Side-chain substitutions in a minibinder against a kinase inhibitor

The target is a kinase inhibitor protein, modelled with this sequence: MTLVATTLMGANMASAADFTATSNDLASGKVAEAQFANVFGCTGANVSPDISWSNAPEGTKSFLVTLYDKDAPTGSGWWHWVVANIPADATSLKSGAGSEAGRLPQGAIMTPTDTGMAGYGGACPPEGTEHDYTITVKALSVDKLPVPDNATPALIGFVSNMNTLAVATVSAKGSR

The starting minibinder has this sequence: SNHNLTPAERAMISRMIRWHREAAAESERLAATASPGDRAFFRELANRYRDLESWLRWLKAKL

Predicted complex (target, then binder):
């Protein structure tokens, strides 16, 4: 008697294959020292984490990747990284892609973080504290966000939400 | 933290303060011409940048 289990596993994999994201650099659930800033008393390498995604919905024309610290004591968090207009055929950003010598997929751009400048800004929580850092990957229904290249992170978030088909996240704790 | 700001770090914080002030002003201008549905968002955005400016000024004064 042949069991039908293989068909059910295949169907479950397809139906459970939501838009998901993973990161090798953040896989421990902790921000590694390499991802910490190299200024303001932090002695990290300022290397942006890798991020990969799969199962983008039909109709996806671009991706947005952001890194946000909701625990920054600003009253409104802190965006550390913004990468917009990532082409639909891209499935990852490699480790260091947002850092000085890094490479982005063709067509992708970095827009300002909460420093007012583009580029990955590493974690630098106060000593003795622990902050929750989240990478968010949004699958978008447009090939380019209709914003200026110097759009602020929150404006990017607002405009992207109007075009979002799916969201995937990876979170890690940063402490030092 | 016990970190003393270098001159370069102090200059970076000063640029961030100015940028947030300018971003708040731009967000207010956008609110003034926005559709009714978007006006509240742009005002909240302006408030965010004022909060960040205030926090950066406080940080600069402490370090």
């Amino acid at each position: 008697m042949t069991l039908v289990a293989t068909t059910l596993m295949g169907a479950n994999m397809a139906s459970a294959a939501d838009f998901t994201a993973t990161s090798n650099d953040l896989a421990s659930g902790k921000v590694a020292e390499a991802q910490f800033a190299n200024v303001f008393g932090c002695t990290g390498a300022n290397v942006s984490p890798d991020i990969s995604w799969s199962n983008a919905p039909e109709g996806t024309k671009s991706f947005l990747v952001t890194l946000y610290d909701k625990d920054a004591p600003t009253g409104s968090g802190w965006w550390h990284w913004v990468v917009a207009n990532i082409p639909a055929d891209a499935t990852s950003l490699k480790s260091g892609a947002g850092s000085e010598a890094g490479r982005l997929p063709q067509g992708a751009i970095m827009t300002p973080t909460d420093t007012g400048m583009a580029g990955y800004g590493g974690a630098c929580p106060p000593e003795g504290t622990e902050h929750d850092y989240t990478i968010t990957v949004k699958a978008l229904s447009v090939d380019k966000l209709p914003v200026p290249d110097n759009a602020t992170p929150a404006l990017i978030g607002f405009v992207s939400n109007m075009n979002t088909l799916a969201v995937a996240t990876v979170s890690a704790k940063g402490s030092r | 933290s016990n970190h003393n700001l270098t001159p370069a770090e102090r200059a970076m914080i000063s640029r961030m303060i100015r940028w947030h002030r300018e971003a708040a002003a731009e967000s207010e201008r956008l609110a003034a011409t926005a559709s009714p549905g978007d006006r509240a968002f742009f005002r909240e955005l302006a408030n965010r940048y004022r909060d960040l400016e205030s926090w950066l000024r406080w940080l600069k004064a402490k370090l």

Every structure and every change in binding described here comes from prediction, not from measurement.

1. The first round changes Trp19 to Thr in the binder's first helix, and the variant scores far below the starting design. The tryptophan lies against the target's Pro112, Asp114, Gly116 and Thr152, whereas with threonine the binder cannot be placed reliably on the target. A small side chain probably cannot span these loop residues as the broad indole ring does. The starting design remains the reference, the best design so far, on which the next substitution is made.

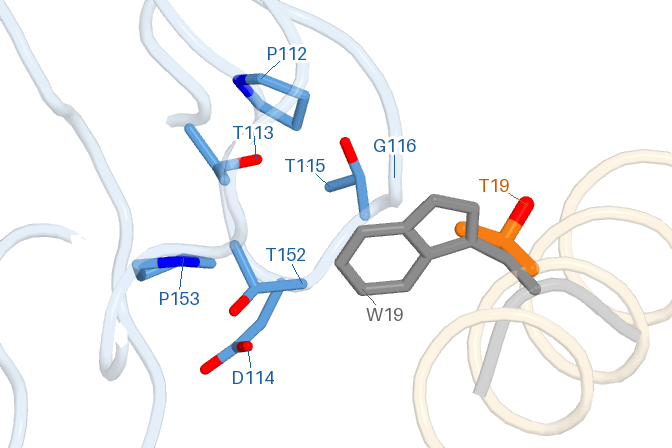
Trp19 to Thr, with the old side chain in gray, the new one in orange and target residues, including Pro112, Asp114, Gly116 and Thr152, in blue. Throughout, dashed lines are the polar contacts of just the one model drawn; the text counts only contacts that most of the models share.

2. His3 to Tyr, in the binder's N-terminal loop, has a large positive predicted effect. Both residues rest against the target's Phe40 and Gly41 and hydrogen-bond to the Gly41 backbone, so the contacts alone do not explain the gain. The larger aromatic ring may cover this patch more fully. The Tyr3 variant becomes the reference.

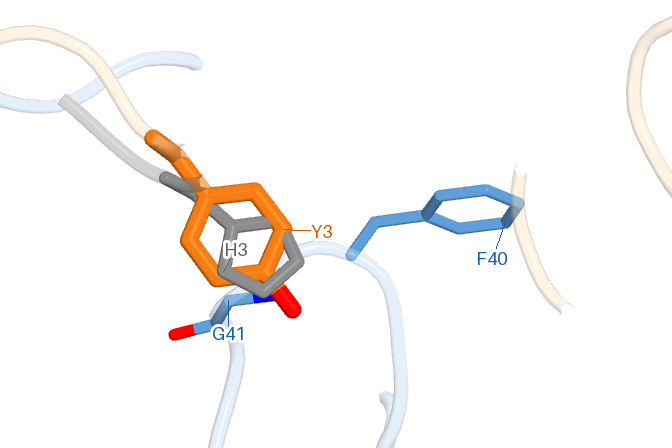
His3 to Tyr beside the target's Phe40 and Gly41.

3. Glu9 to Trp and Ile13 to Tyr, made together in the first helix, score far below the reference. Both original residues touch the target's Phe40, and Glu9 also hydrogen-bonds to its backbone. The variant has no dependable bound model. Crowding by the rings or loss of the hydrogen bond could be responsible, but this round cannot separate the substitutions, and neither is kept.

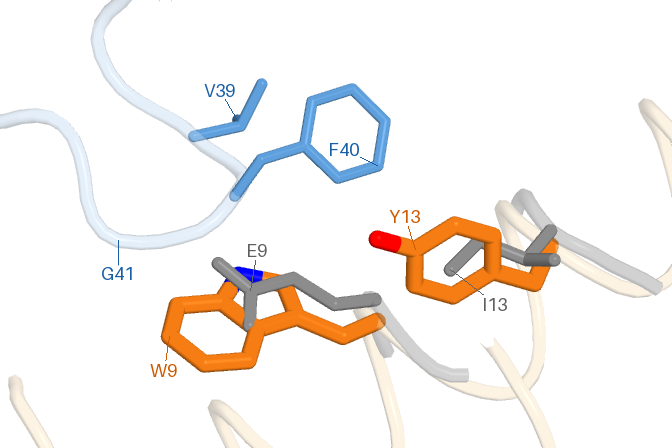
Glu9 to Trp and Ile13 to Tyr, with the target's Val39, Phe40 and Gly41.

4. For Met12 to Val, also in the first helix, the predicted effect is negative. Valine still meets the target's Phe40, as methionine does, so the explanation is not a lost partner. A short, beta-branched residue may fit the ring less closely, and it is generally less comfortable in a helix. Met12 stays.

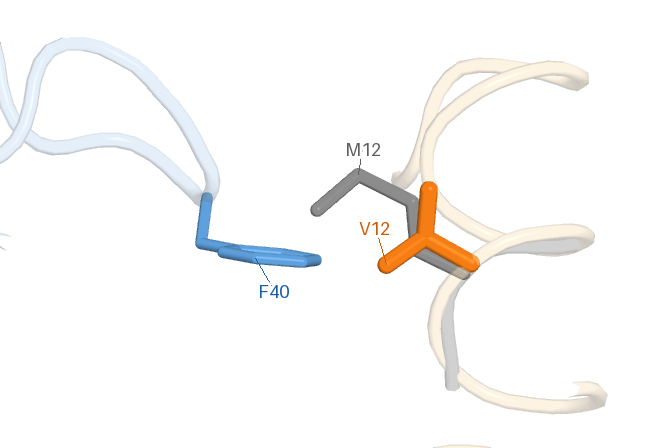
Met12 to Val next to the target's Phe40.

5. Arg48 to Glu reverses a charge in the binder's second helix and scores below the reference. Arginine forms a salt bridge with the target's Asp114, lies against Ser76 and Trp79, and hydrogen-bonds to the Ser76 backbone. Glutamate only grazes Ser76. Elsewhere, the binder's His20 loses its hydrogen bond to the target's Asp114 backbone, and the binder's Phe41 leaves the target's Leu155. A long, positive side chain seems better suited to this acidic neighbourhood, and Arg48 is retained.

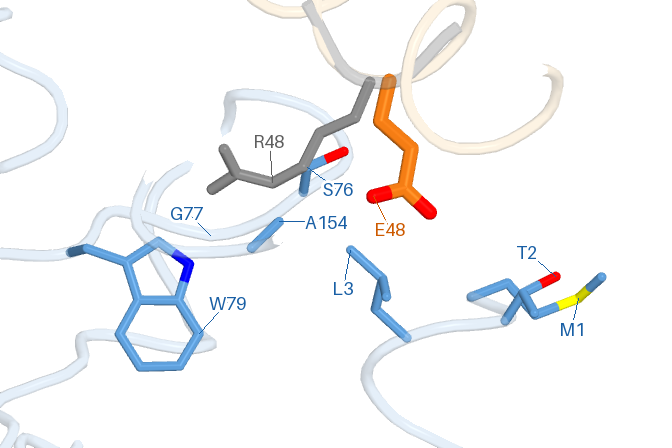
Arg48 to Glu, with target residues including Ser76, Gly77, Trp79 and Ala154.

6. With Ala23 to Asn in the first helix, the design scores above the reference. Alanine has no persistent contact with the target, while asparagine just reaches the target's Thr152. The binder's Tyr3 meanwhile loses its hydrogen bond to the target's Gly41. A polar amide may suit the edge of the interface near a threonine, although so light a contact hardly explains the gain. The new reference carries Tyr3 and Asn23.

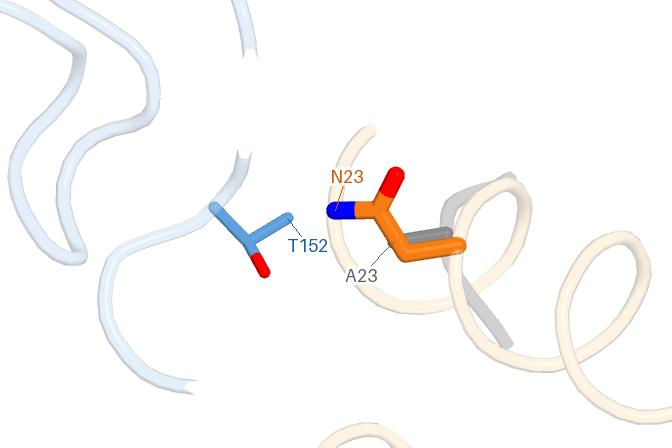
Ala23 to Asn near the target's Thr152.

7. The predicted effect of Glu9 to Gln in the first helix is strongly negative. Glutamate sits against the target's Phe40 and hydrogen-bonds to its backbone; with glutamine, the binder's position becomes uncertain. The two side chains are almost the same size, which suggests that the carboxylate itself matters, perhaps as a stronger acceptor for a backbone NH. The reference keeps Glu9.

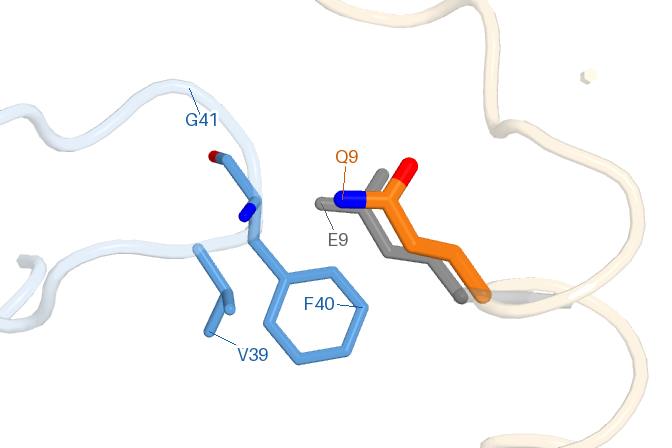
Glu9 to Gln beside the target's Val39, Phe40 and Gly41.

8. This round pairs Glu9 to Phe in the first helix with Trp55 to Leu in the second, and scores far below the reference. Glu9 normally bonds to the target's Phe40 backbone, while Trp55 bonds to the target's Pro73 backbone and covers Pro73, Thr74 and Trp78. No trustworthy complex emerges for the variant. Neither new side chain can form a hydrogen bond, but their shares of the loss cannot be read from the pair. Both are dropped.

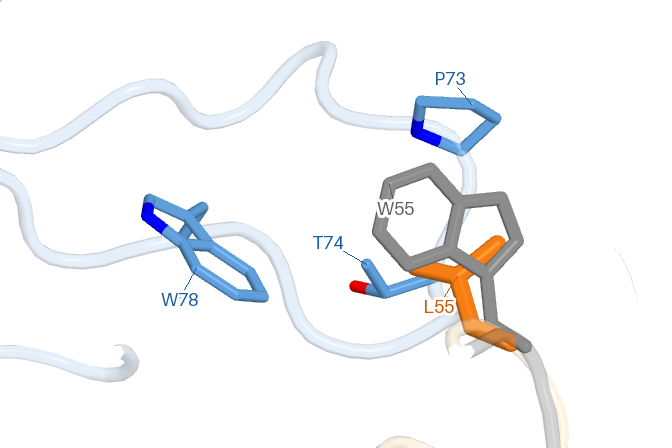
Trp55 to Leu, with the variant laid onto the earlier design's pose beside the target's Pro73, Thr74 and Trp78.

9. His20 to Asn, in the first helix, scores far below the reference. Histidine presses against the target's Asp114 and hydrogen-bonds to its backbone, whereas asparagine makes only faint contact with that residue. Polarity alone is apparently not enough, and the reach and shape of the imidazole ring may be what position the bond. His20 remains.

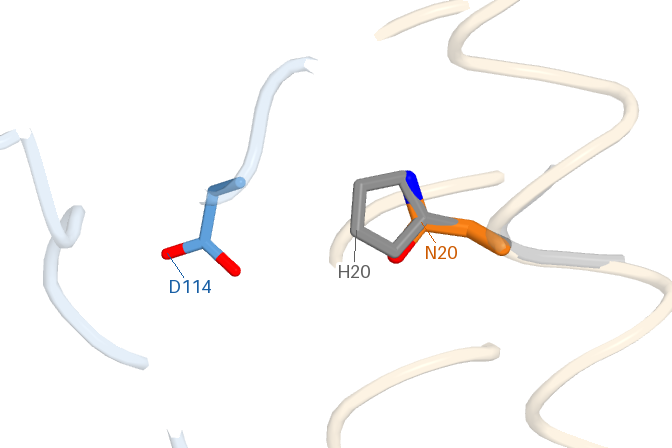
His20 to Asn next to the target's Asp114.

10. Changing Trp55 to Tyr in the second helix leaves the design about level with the reference. Tyrosine keeps the contacts with the target's Pro73 and Thr74 but gives up the one with Trp78, along with the hydrogen bond to the Pro73 backbone. Those interactions therefore seem dispensable, at least while an aromatic ring still covers the loop. With no predicted gain, Trp55 stays.

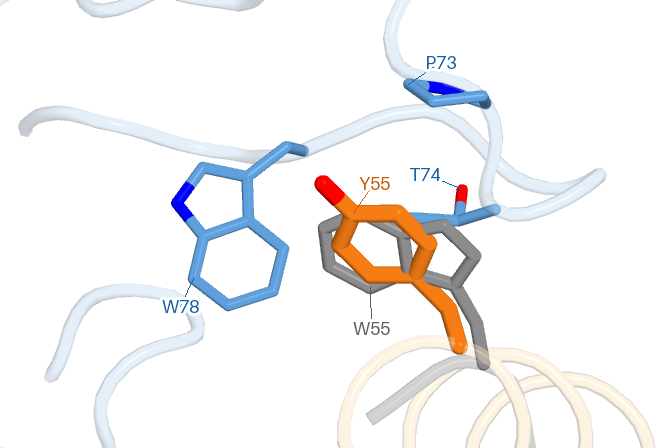
Trp55 to Tyr, with the target's Pro73, Thr74 and Trp78.

11. Glu9 to Phe, now made alone, has a large negative predicted effect and is not kept. An aromatic ring might look like a natural partner for the target's Phe40, but it cannot replace glutamate's hydrogen bond to the backbone, and the binder finds no well-defined placement. This substitution is enough to produce a loss like that of round 8, so the effect of Leu55 in the binder remains unknown.

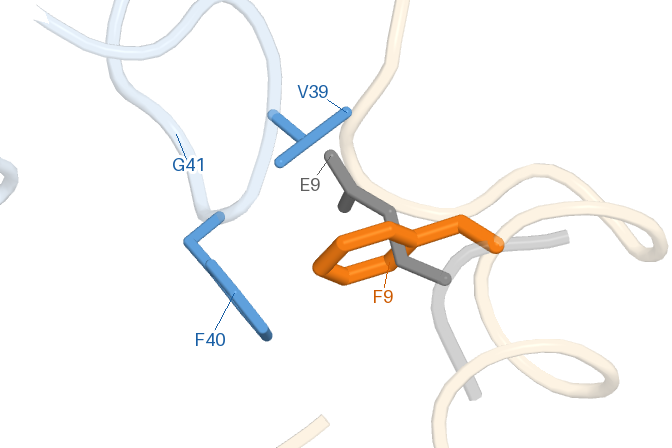
Glu9 to Phe near the target's Val39, Phe40 and Gly41.

12. Asp51 to Pro and Leu52 to Ile, neighbours in the second helix, together score below the reference. Position 51 brushes the target's Thr74 and Ser76 either way. Position 52 keeps the target's Thr74 and Trp78 and trades Asp114 for Ser76. The binder's Tyr3 regains its hydrogen bond to the target's Gly41, but His20 loses its bond to the target's Asp114, and Arg48 no longer nestles against the target's Ser76. Proline within a helix could cause such scattered shifts by distorting the backbone, though isoleucine may contribute too. The reference is unchanged.

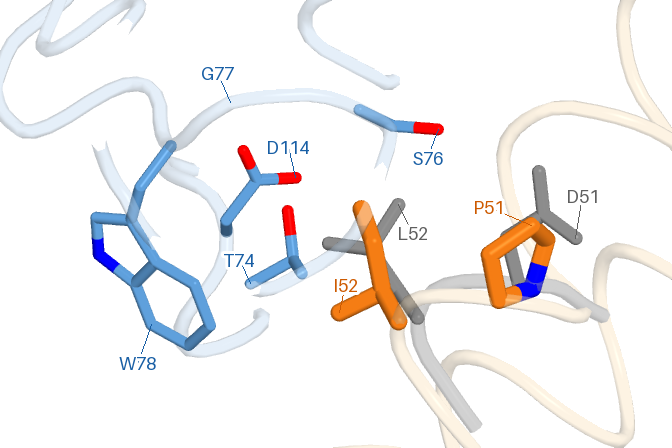
Asp51 to Pro and Leu52 to Ile, with the target's Thr74, Ser76, Gly77, Trp78 and Asp114.

13. A variant with Glu9 to Leu scores far below the reference. Leucine suits a helix and could offer a nonpolar surface to the target's Phe40, yet no reliable bound arrangement is predicted. Like glutamine and phenylalanine, it lacks the carboxylate that bonds to the Phe40 backbone, which is the likeliest common cause. Glu9 is retained.

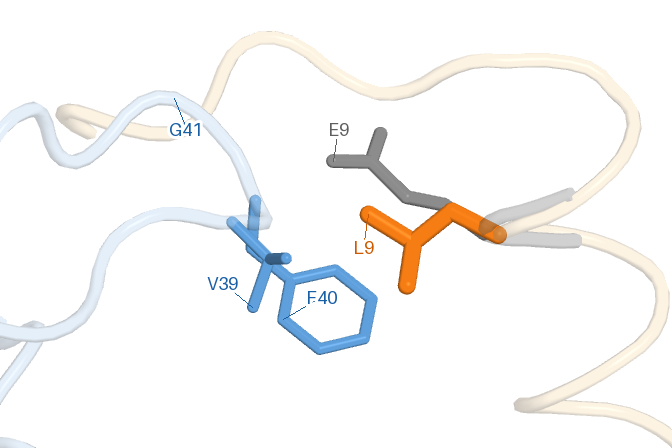
Glu9 to Leu, with the variant laid onto the earlier design's pose beside the target's Val39, Phe40 and Gly41.

14. For Met16 to Arg in the first helix, the predicted effect is strongly negative. Methionine sits among the target's Phe40, Trp78 and Thr115, and with arginine the complex can no longer be modelled with confidence. This largely nonpolar site probably accommodates a flexible, uncharged chain much more readily than a bulky charged group that must shed water to enter. Met16 stays.

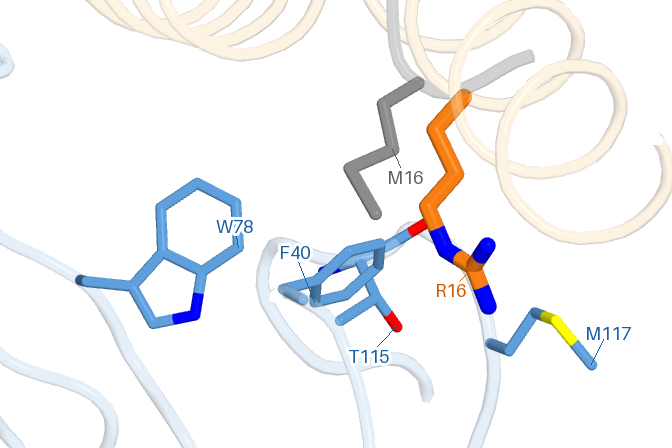
Met16 to Arg among the target's Phe40, Trp78, Thr115 and Met117.

15. Combining Glu9 to Leu with Leu45 to Ile gives a design that scores far below the reference. In the reference, Glu9 engages the target's Phe40, and Leu45, in the second helix, rests on the target's Ala154. The variant's placement is too uncertain to assign contacts. Since Leu9 alone causes a large loss in round 13, this result says little about isoleucine at position 45. Neither substitution is carried forward.

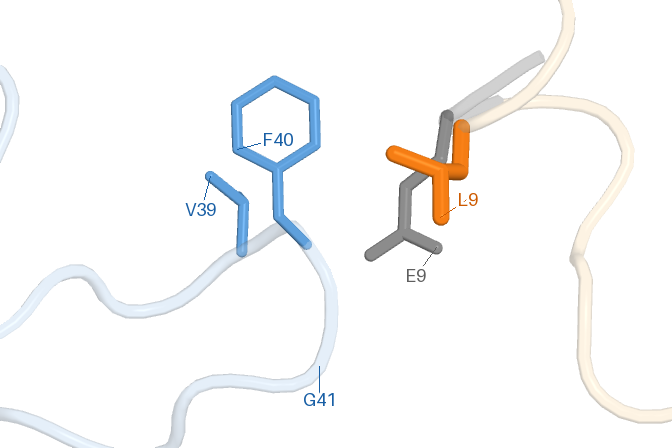
Glu9 to Leu, with the target's Val39, Phe40 and Gly41.

16. His20 to Ile in the first helix has a large negative predicted effect. Isoleucine's side chain cannot reproduce histidine's hydrogen bond to the target's Asp114 backbone, and the variant has no settled position on the target. Taken with the asparagine result, this suggests that the site needs both histidine's shape and its polar ring atoms. The reference keeps His20.

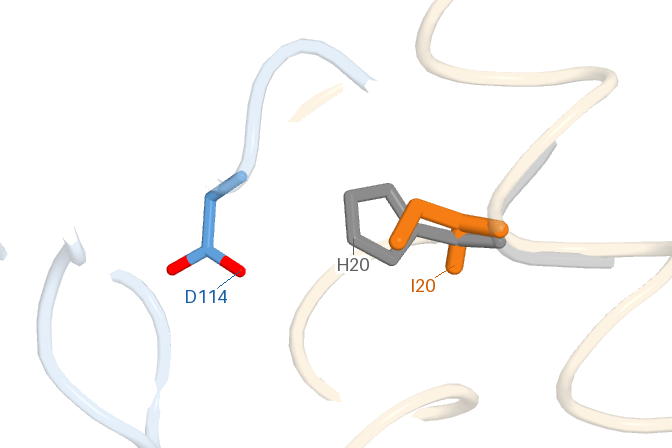
His20 to Ile beside the target's Asp114.

17. Tyr3 to Phe in the N-terminal loop and Asp51 to Pro in the second helix jointly score far below the reference. Tyr3 lies on the target's Phe40 and Gly41, and Asp51 skims the target's Thr74 and Ser76; the variant yields no credible bound model. Proline may disturb the helix, and the missing hydroxyl may also matter, but neither substitution is tested alone. Both are set aside.

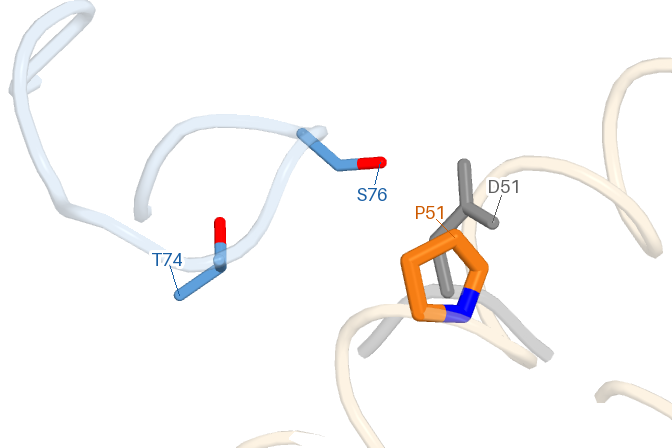
Asp51 to Pro near the target's Thr74 and Ser76.

18. Asn4 to Arg in the N-terminal loop comes with Phe41 to Val in the second helix, and the predicted effect is positive. Position 4 has no lasting contact with the target before or after. The binder's Phe41 touches the target's Leu155 and Phe158, while valine keeps only Phe158. The binder's Tyr3 also recovers its hydrogen bond to the target's Gly41 backbone. That bond may help, but the contacts give no clear explanation, and neither substitution can be credited alone. Both enter the reference.

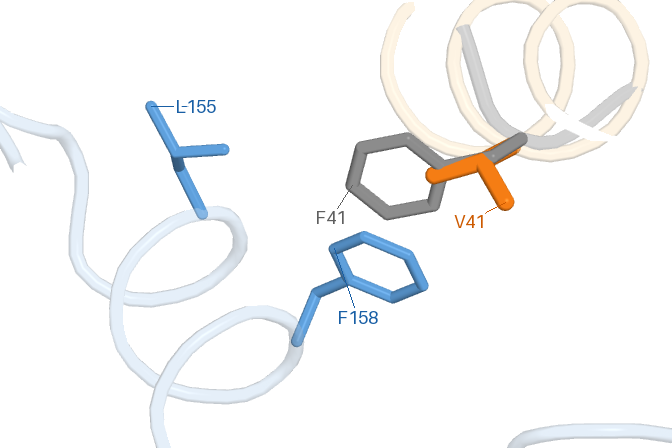
Phe41 to Val, with the target's Leu155 and Phe158.

The best design overall is the one from round 18, which carries His3 to Tyr, Asn4 to Arg, Ala23 to Asn and Phe41 to Val. It scores far above the starting design, and its interface is predicted with confidence.

Its sequence is: SNYRLTPAERAMISRMIRWHRENAAESERLAATASPGDRAVFRELANRYRDLESWLRWLKAKL

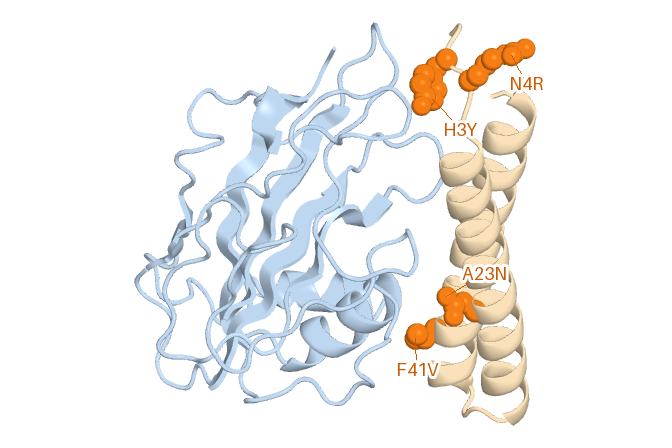
The whole final complex, with the target in pale blue, the binder in pale orange and the side chains that differ from the start as orange spheres.

Against this target, the predictions favor a binder that surrounds the target's Phe40 with nonpolar surface while hydrogen-bonding to the backbone of the same loop. The binder's Tyr3, Leu5, Met12, Ile13 and Met16 supply that surface. Tyrosine is much preferred to histidine at position 3, and methionine to valine at 12. Glutamate at 9 appears essential among the residues tried, since even glutamine brings a large predicted loss.

Around the target's Asp114, the predictions favor the binder's broad Trp19 ring, the hydrogen-bonding ring of His20 and the positive charge of Arg48. Other binder positions allow more freedom: 55 accepts tryptophan or tyrosine, 23 does better with asparagine than alanine, and 41 can be valine, at least alongside Arg4.

The substitutions to avoid in the binder are those that replace Glu9 or His20, sharply shrink Trp19, put arginine at the nonpolar position 16 or reverse the charge at 48. Proline at 51 is also suspect, although it appears only in combination with other substitutions.